User: The target is a DUF4259 domain-containing protein: MGTWDIGPFDNDTAADWCGTLDDASLEARQGLVHDTLAGAVGTTDELDADVAAEAVAAAALVATQFPGGERAHPHYGPDEPLPDLTGLRALALQTLDRVVTEPSELLELWEESGEGNLWQSGIDRLRTVLAPTPPGEQLAPNLLPAAPVDAPGRPS
The starting minibinder is: RLLRRYGGKISREDYERQMRLVEEALRRVRDPEAREALELLREAYRDVYERPGYSPYGAGIIHRLHKKIAKLVPGELEPDEELYEEMRRARRR

Co-folded model of the target and the binder:
């Protein structure tokens, strides 16, 4: 008996989407990743499971470019070089938040399968990789003579 | 339910043709990465055939593996684009 694996690339939709990245020109790939993430974030009614699955794969690709990021699947992930995706960090986080927020067909399907907690743990690992380092933990790599990262007393 | 979303199914005729081609490629191909992709492709076709509608494999994974093999060892095994589109169209909407 086969079950759907929880990995970002362990599904037919994600694998197919990675093939579209390989078929695109190098100059188009960053835009395709961006548009996939933005499409999920921009969905205000029910998020289609295929759109969500592509978006999780896209977020996982962004995460590969940060410390602690897991490599894409060697066969189902993309074969062609990826451009710099690090500028998509915040959008990828928003995407993962959207995917696990109702209404989300992919979330509903995983919850109905009985493996929703396991799948969300995988999403949480991606979010951990993509989350910004707290200011107090990040050493000043350029020793910038600057005000604190967060302005004190800033109205929110 | 996730499995039924892709509805991976393949006819006996298509399955037997693809398995013959994959086995022939495995006899000729030496590149370890290409061989691993071929072995996964063999597993994918067999699982889809043996468990129609219940396999975690489907058109996307199969096509992706075909494309990888064609890139690694050009001319040894080419994707069947008509079969891919047929299997893709059978996915749940």
């Amino acid at each position: 008996m086969g079950t759907w694996d929880i990995g970002p690339f362990d599904n037919d939709t994600a694998a197919d989407w990675c093939g579209t990245l390989d078929d695109a020109s190098l100059e188009a790939r960053q835009g395709l990743v961006h548009d996939t993430l933005a499409g999920a974030v921009g969905t205000t009614d029910e998020l289609d499971a295929d759109v969500a699955a592509e978006a999780v794969a896209a977020a996982a690709l962004v995460a590969t470019q940060f410390p602690g990021g897991e490599r894409a699947h060697p066969h189902y992930g993309p074969d062609e070089p990826l451009p710099d995706l690090t500028g998509l960090r915040a959008l990828a986080l928003q995407t993962l938040d959207r995917v696990v927020t109702e209404p989300s067909e992919l979330l509903e399907l995983w919850e109905e399968s009985g493996e929703g907690n396991l799948w969300q743990s995988g999403i949480d690992r991606l979010r951990t990789v993509l989350a910004p380092t707290p200011p107090g933990e990040q050493l000043a790599p350029n020793l910038l003579p600057a005000a604190p990262v967060d302005a004190p007393g800033r109205p929110s | 339910r996730l499995l039924r979303r892709y509805g991976g199914k393949i006819s006996r005729e298509d399955y037997e043709r693809q398995m013959r081609l994959v086995e022939e490629a495995l006899r000729r191909v030496r590149d370890p990465e290409a061989r691993e992709a071929l072995e996964l492709l063999r597993e994918a076709y067999r699982d889809v055939y043996e468990r129609p509608g219940y396999s975690p494999y489907g058109a996307g994974i199969i096509h992706r593996l075909h494309k990888k093999i064609a890139k690694l060892v050009p001319g040894e095994l080419e994707p069947d684009e008509e079969l891919y589109e047929e299997m893709r169209r059978a996915r749940r909407r």

Model: The structures and binding effects here, however plausible, are computed rather than measured.

User: The first trial is R1T+L40W+A59H. Binder R1 has no steady contact, L40 rests against target H75, and A59's backbone hydrogen-bonds to target D12. Does the variant gain or lose affinity?

Model: It loses much of its predicted affinity, and no reliable binding pose emerges. The larger side chains at 40 and 59 may crowd the interface, but no mutation is isolated. The starting design remains the incumbent.

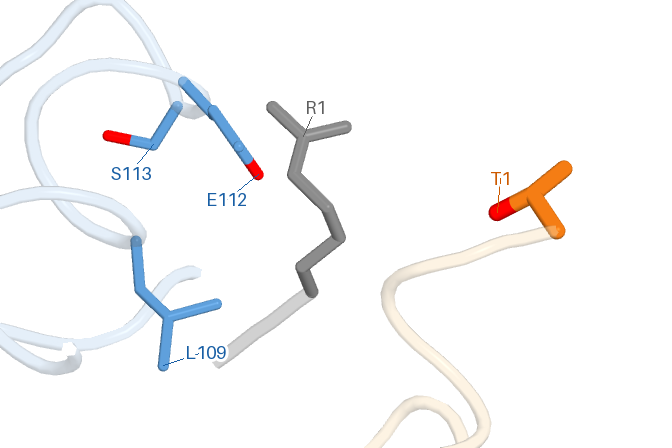
R1T, overlaid on the earlier pose near target L109, E112 and S113, with the old side chain gray, the new orange and target residues blue. In every panel, a dashed line is a polar contact in that particular model; the discussion ignores those that don't recur across predictions.

User: A59P+K67R changes A59 again, along with K67, which forms a salt bridge to target D23. Would it bind better or worse?

Model: Better, by prediction, so it becomes the incumbent. R67 keeps the bridge, while P59 only grazes target D12. Proline cannot donate a backbone hydrogen bond but may steady the start of binder helix 3. Either mutation could be responsible.

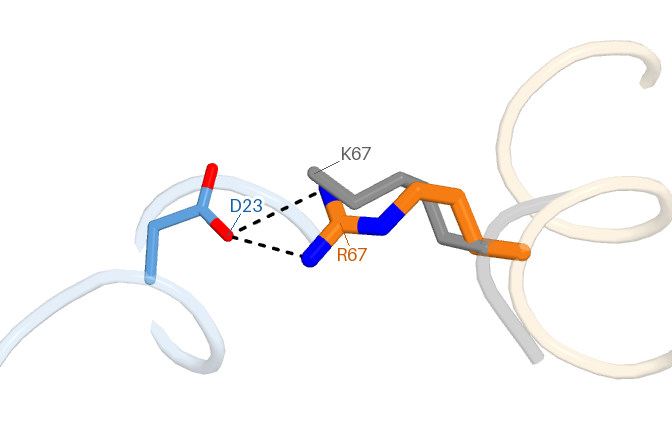
K67R beside target D23.

User: Binder L2 touches target W4, Y57 grazes target D12 and Y76, and L65 contacts target H75 and Y76. True or false: L2F+Y57A+L65I changes binding very little.

Model: False; predicted binding deteriorates. F2 meets target D5, A57 and other binder residues meet target W4, and I65 keeps only target Y76. This repacking may fit less well.

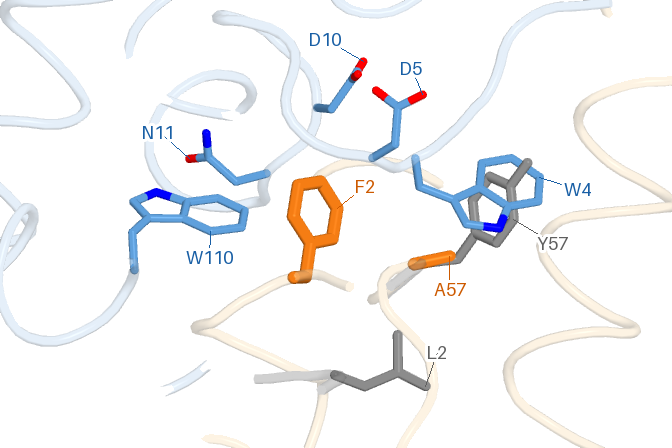
L2F+Y57A near target W4 and D5, with the old binder overlaid on the new pose.

User: Binder R64 contacts target A15, C18 and G19, bridges to D22 and D79, and hydrogen-bonds to G77's backbone. Is R64K neutral?

Model: No, it is predicted to be beneficial and is kept. K64 retains those polar links and lies against target C18 and Y76, while binder Y57 and I61 gain contact with target W4. Lysine's smaller tip may let its neighbors settle while preserving the charge.

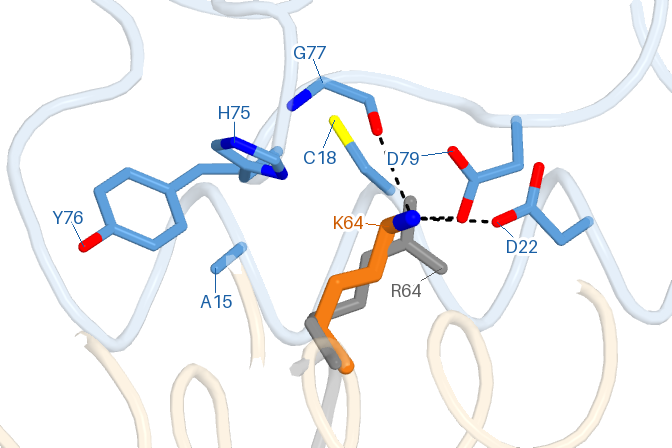
R64K among target C18, D22, Y76, G77 and D79.

User: Binder G58 and I61 make backbone hydrogen bonds to target D12, and I61 nestles against target W4, A15 and Y76. Imagine the incumbent with G58S+I61V. How would affinity compare?

Model: Predicted affinity is far lower, with no dependable pose. Serine may strain a turn suited to glycine, or valine may underfill the hydrophobic patch.

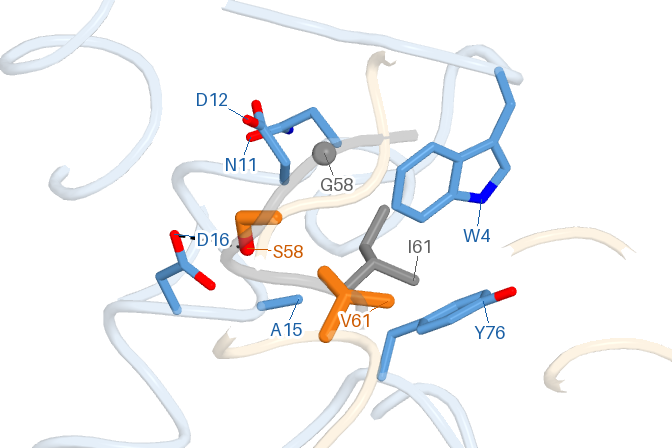
G58S+I61V near target W4, D12, A15 and Y76.

User: Binder Q18 has no steady contact, P56 touches target W4, and G60's backbone bonds to target D12. Does Q18N+P56K+G60N gain or lose affinity?

Model: It loses predicted affinity. N18 stays unengaged, K56 keeps target W4, and N60 adds contacts with target D12 and D16. However, the pose shifts and binder I61 leaves target W4 and A15, which may outweigh those additions.

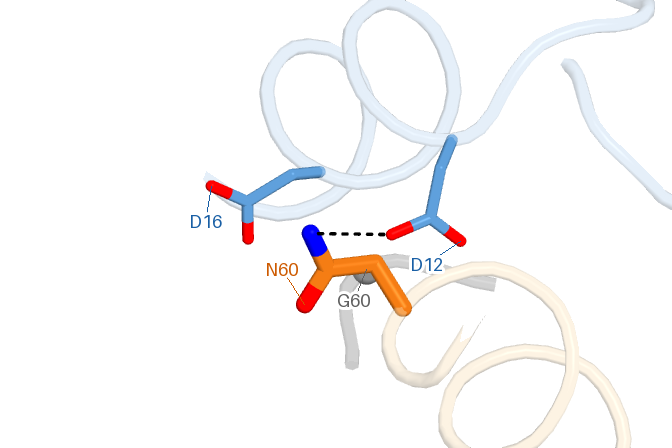
G60N beside target D12 and D16.

User: L21R+R51N+P56K replaces the same proline at target W4, plus two residues without steady contacts. Better or worse?

Model: Better in the prediction, and all three carry forward. R21 and N51 remain unengaged, K56 only brushes target W4, and binder K71 gains a hydrogen bond to target D79's backbone. The contacts do not clearly explain the gain.

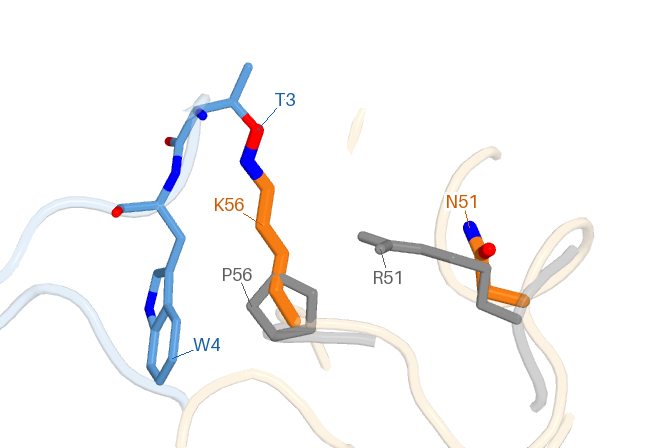
R51N+P56K with target T3 and W4.

User: Binder G60 bonds to target D12 through its backbone. True or false: G60N alone changes binding very little.

Model: False; predicted binding improves, giving a new incumbent. N60 hydrogen-bonds to target D12's side chain and backbone and touches A15 and D16, so a small amide seems to suit this site. Binder I61 regains target W4, and binder K56 pairs backbones with target T3. The earlier loss involving G60N may reflect Q18N or the different background.

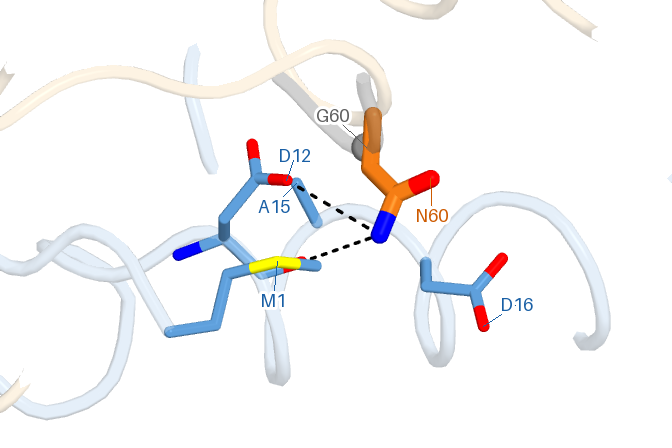
G60N among target M1, D12, A15 and D16.

User: Binder L3 contacts target T3, L109 and W110; R4 touches target M1 and bridges to D50 and E105; Y57 leans on target W4. Is L3A+R4I+Y57L neutral?

Model: No, it is predicted to be highly detrimental. The pose shifts, A3 and I4 disengage, and L57 meets target Y76. Losing hydrophobic and charged anchors together probably frees the binder's N-terminal loop.

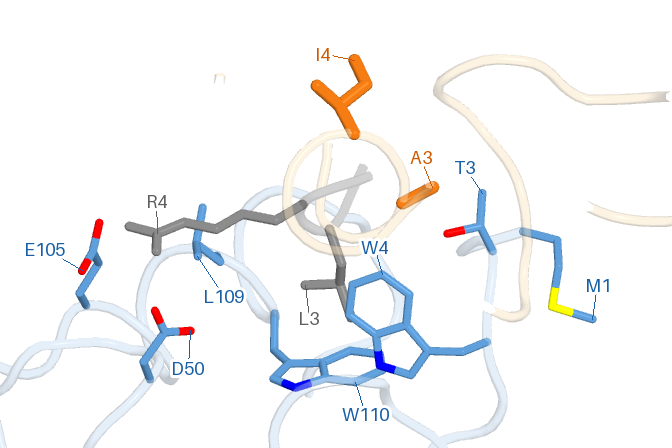
L3A+R4I near target T3, D50, E105, L109 and W110.

User: Imagine R4E+E33I+E36S. Binder R4 holds those bridges, E33 grazes target H75, and E36 packs against and hydrogen-bonds to it. How would affinity compare?

Model: It is expected to be far lower. E4 disengages and the pose moves, though I33 still grazes target H75 and S36 still bonds to it. Charge repulsion at position 4 is plausible, but this trial does not isolate it.

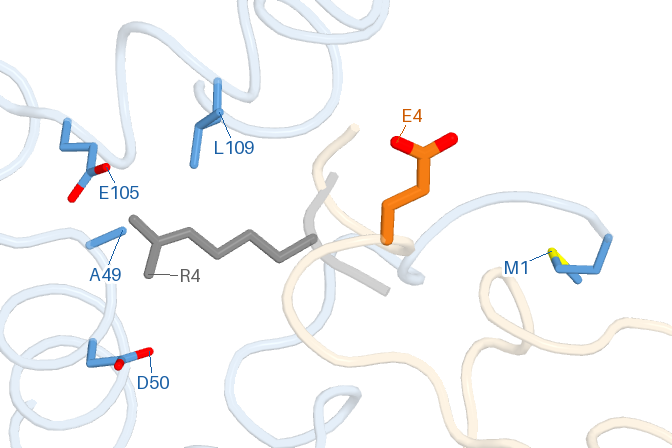
R4E near target M1, D50 and E105.

User: Binder L65 now only brushes target H75. Does L65D gain or lose affinity?

Model: It loses heavily in the prediction, leaving no reliable pose. So light a contact hardly explains that. A carboxylate may be costly to bury here, or may disturb the binder's own packing.

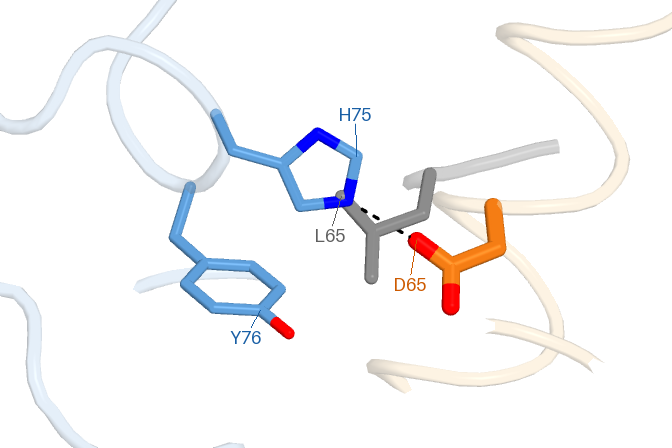
L65D near target H75 and Y76.

User: Binder K56 contacts target T3 and W4, N60 engages target D12, A15 and D16, and R67 bridges to target D23. Would K56N+N60Y+R67Y bind better or worse?

Model: Far worse, as modelled, with no convincing pose. Tyrosine may be too bulky at 60 and cannot form a salt bridge at 67, but each mutation's share is unknown.

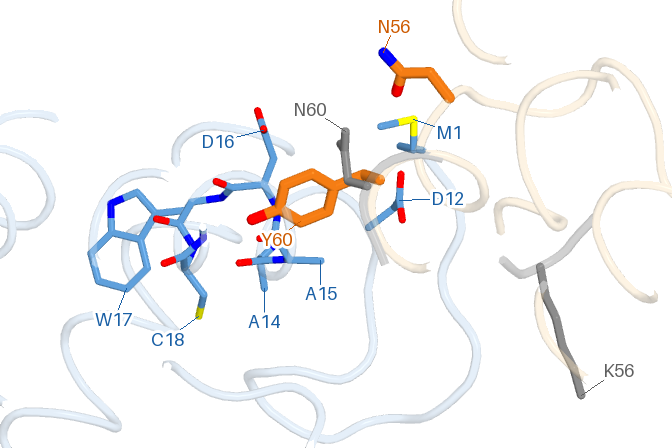
K56N+N60Y, overlaid on the earlier pose near target D12, A15 and D16.

User: True or false: R4D alone, replacing the arginine that bridges to target D50 and E105, changes binding very little.

Model: False; predicted binding deteriorates sharply. D4 finds no steady partner, and binder L2 displaces L3 at target L109 and W110. The acidic patch probably repels aspartate, rearranging the loop.

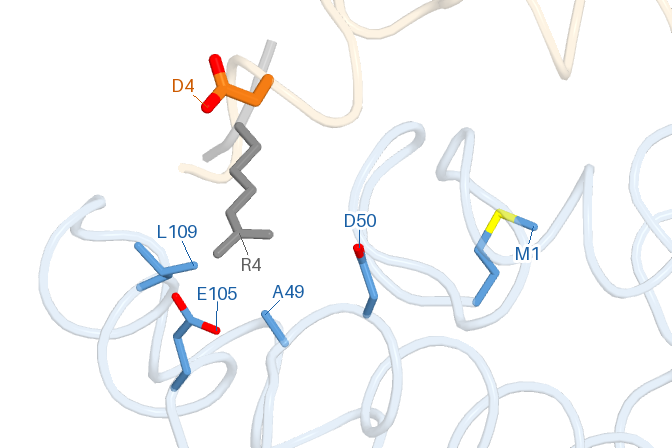
R4D near target D50, E105 and L109.

User: R4M+S55N+R67Y replaces that arginine, S55, which grazes target G2, and R67, the partner of target D23. Is it neutral?

Model: No, it is computed to be detrimental. N55 and Y67 make no steady contact, while M4 pairs backbones with target T3 and lies against L106, L109 and W110. That hydrophobic packing may partly offset the lost salt bridges.

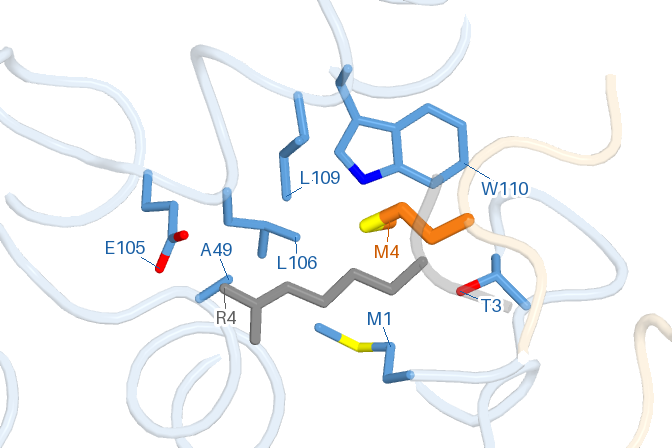
R4M among target T3, L106, L109 and W110.

User: Imagine only R4E, again at the residue contacting target M1, D50 and E105. How would affinity compare?

Model: Far lower, by prediction. E4 disengages, the pose shifts, and binder L3 loses target T3, L109 and W110. This mutation suffices without E33I+E36S, and the likely cause is repulsion, as with aspartate.

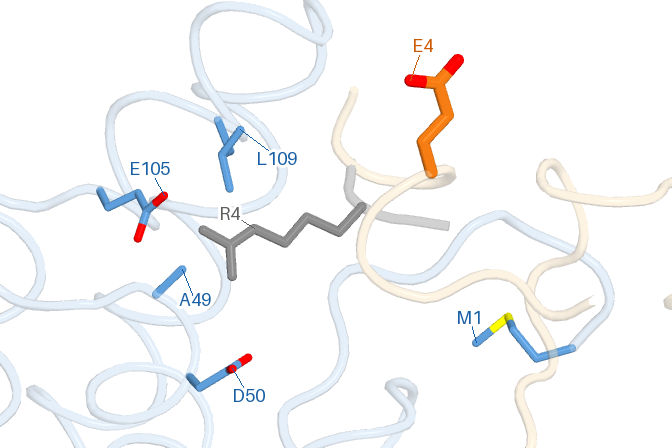
R4E beside target M1, D50, E105 and L109.

User: Binder L3 sits against target T3, L109 and W110. Does L3R gain or lose affinity?

Model: It suffers a large predicted loss. In a shifted pose, R3 merely brushes target D5, and binder R4 loses its bridge to target D50. Arginine seems ill suited to this hydrophobic spot, even on an acidic target.

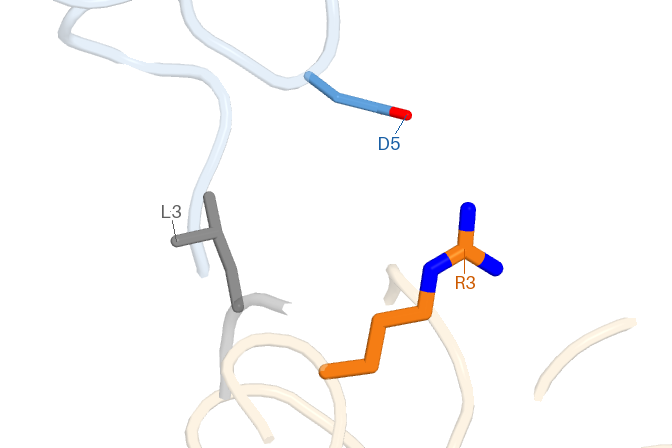
L3R near target D5, with the old binder overlaid on the new pose.

User: Binder G58 now only grazes target D12. Would G58N bind better or worse?

Model: Far worse in the prediction, with no trustworthy pose. Together with G58S+I61V, this suggests that the turn needs glycine's small size or backbone freedom.

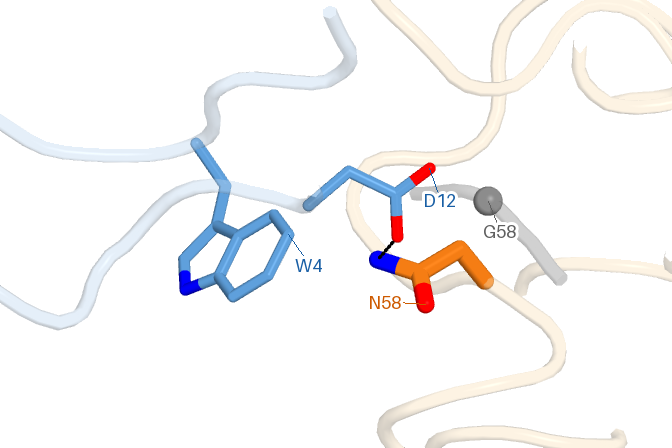
G58N near target W4 and D12.

User: Which design is best overall?

Model: The incumbent, carrying L21R+R51N+P56K+A59P+G60N+R64K+K67R, has a confidently modelled interface and is predicted to bind far better than the start. Its sequence is: RLLRRYGGKISREDYERQMRRVEEALRRVRDPEAREALELLREAYRDVYENPGYSKYGPNIIHKLHRKIAKLVPGELEPDEELYEEMRRARRR

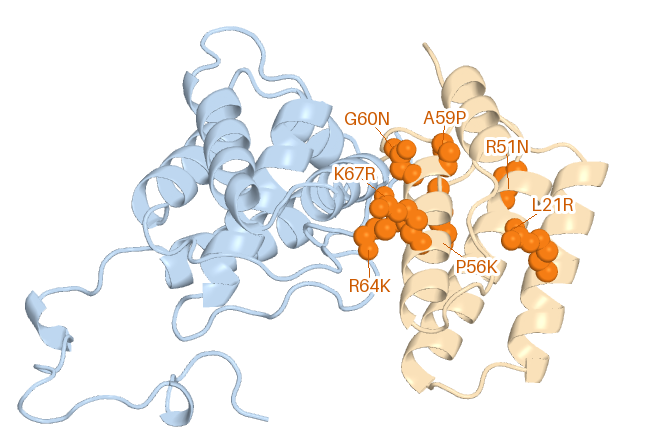
The final complex, with the target pale blue, the binder pale orange and side chains that differ from the start as orange spheres.

User: What does this target want from a binder?

Model: The predictions favor positive side chains facing its acidic residues: binder R4 at target D50 and E105, K64 and K68 at target D79, R67 at target D23, K71 at target E80, and R88 at target D16. At 64, lysine is preferred to arginine.

They also favor hydrophobic packing, with binder L3 on target L109 and W110, Y57 and I61 on target W4, and L40 and I61 on target Y76. A small amide at binder position 60 supplies hydrogen bonds to target D12.

In the binder, they argue against acidic residues at 4 or 65, arginine at 3, and replacing G58. Bulky rings at 40, 59 and 60 are also suspect, though they appear only alongside other mutations.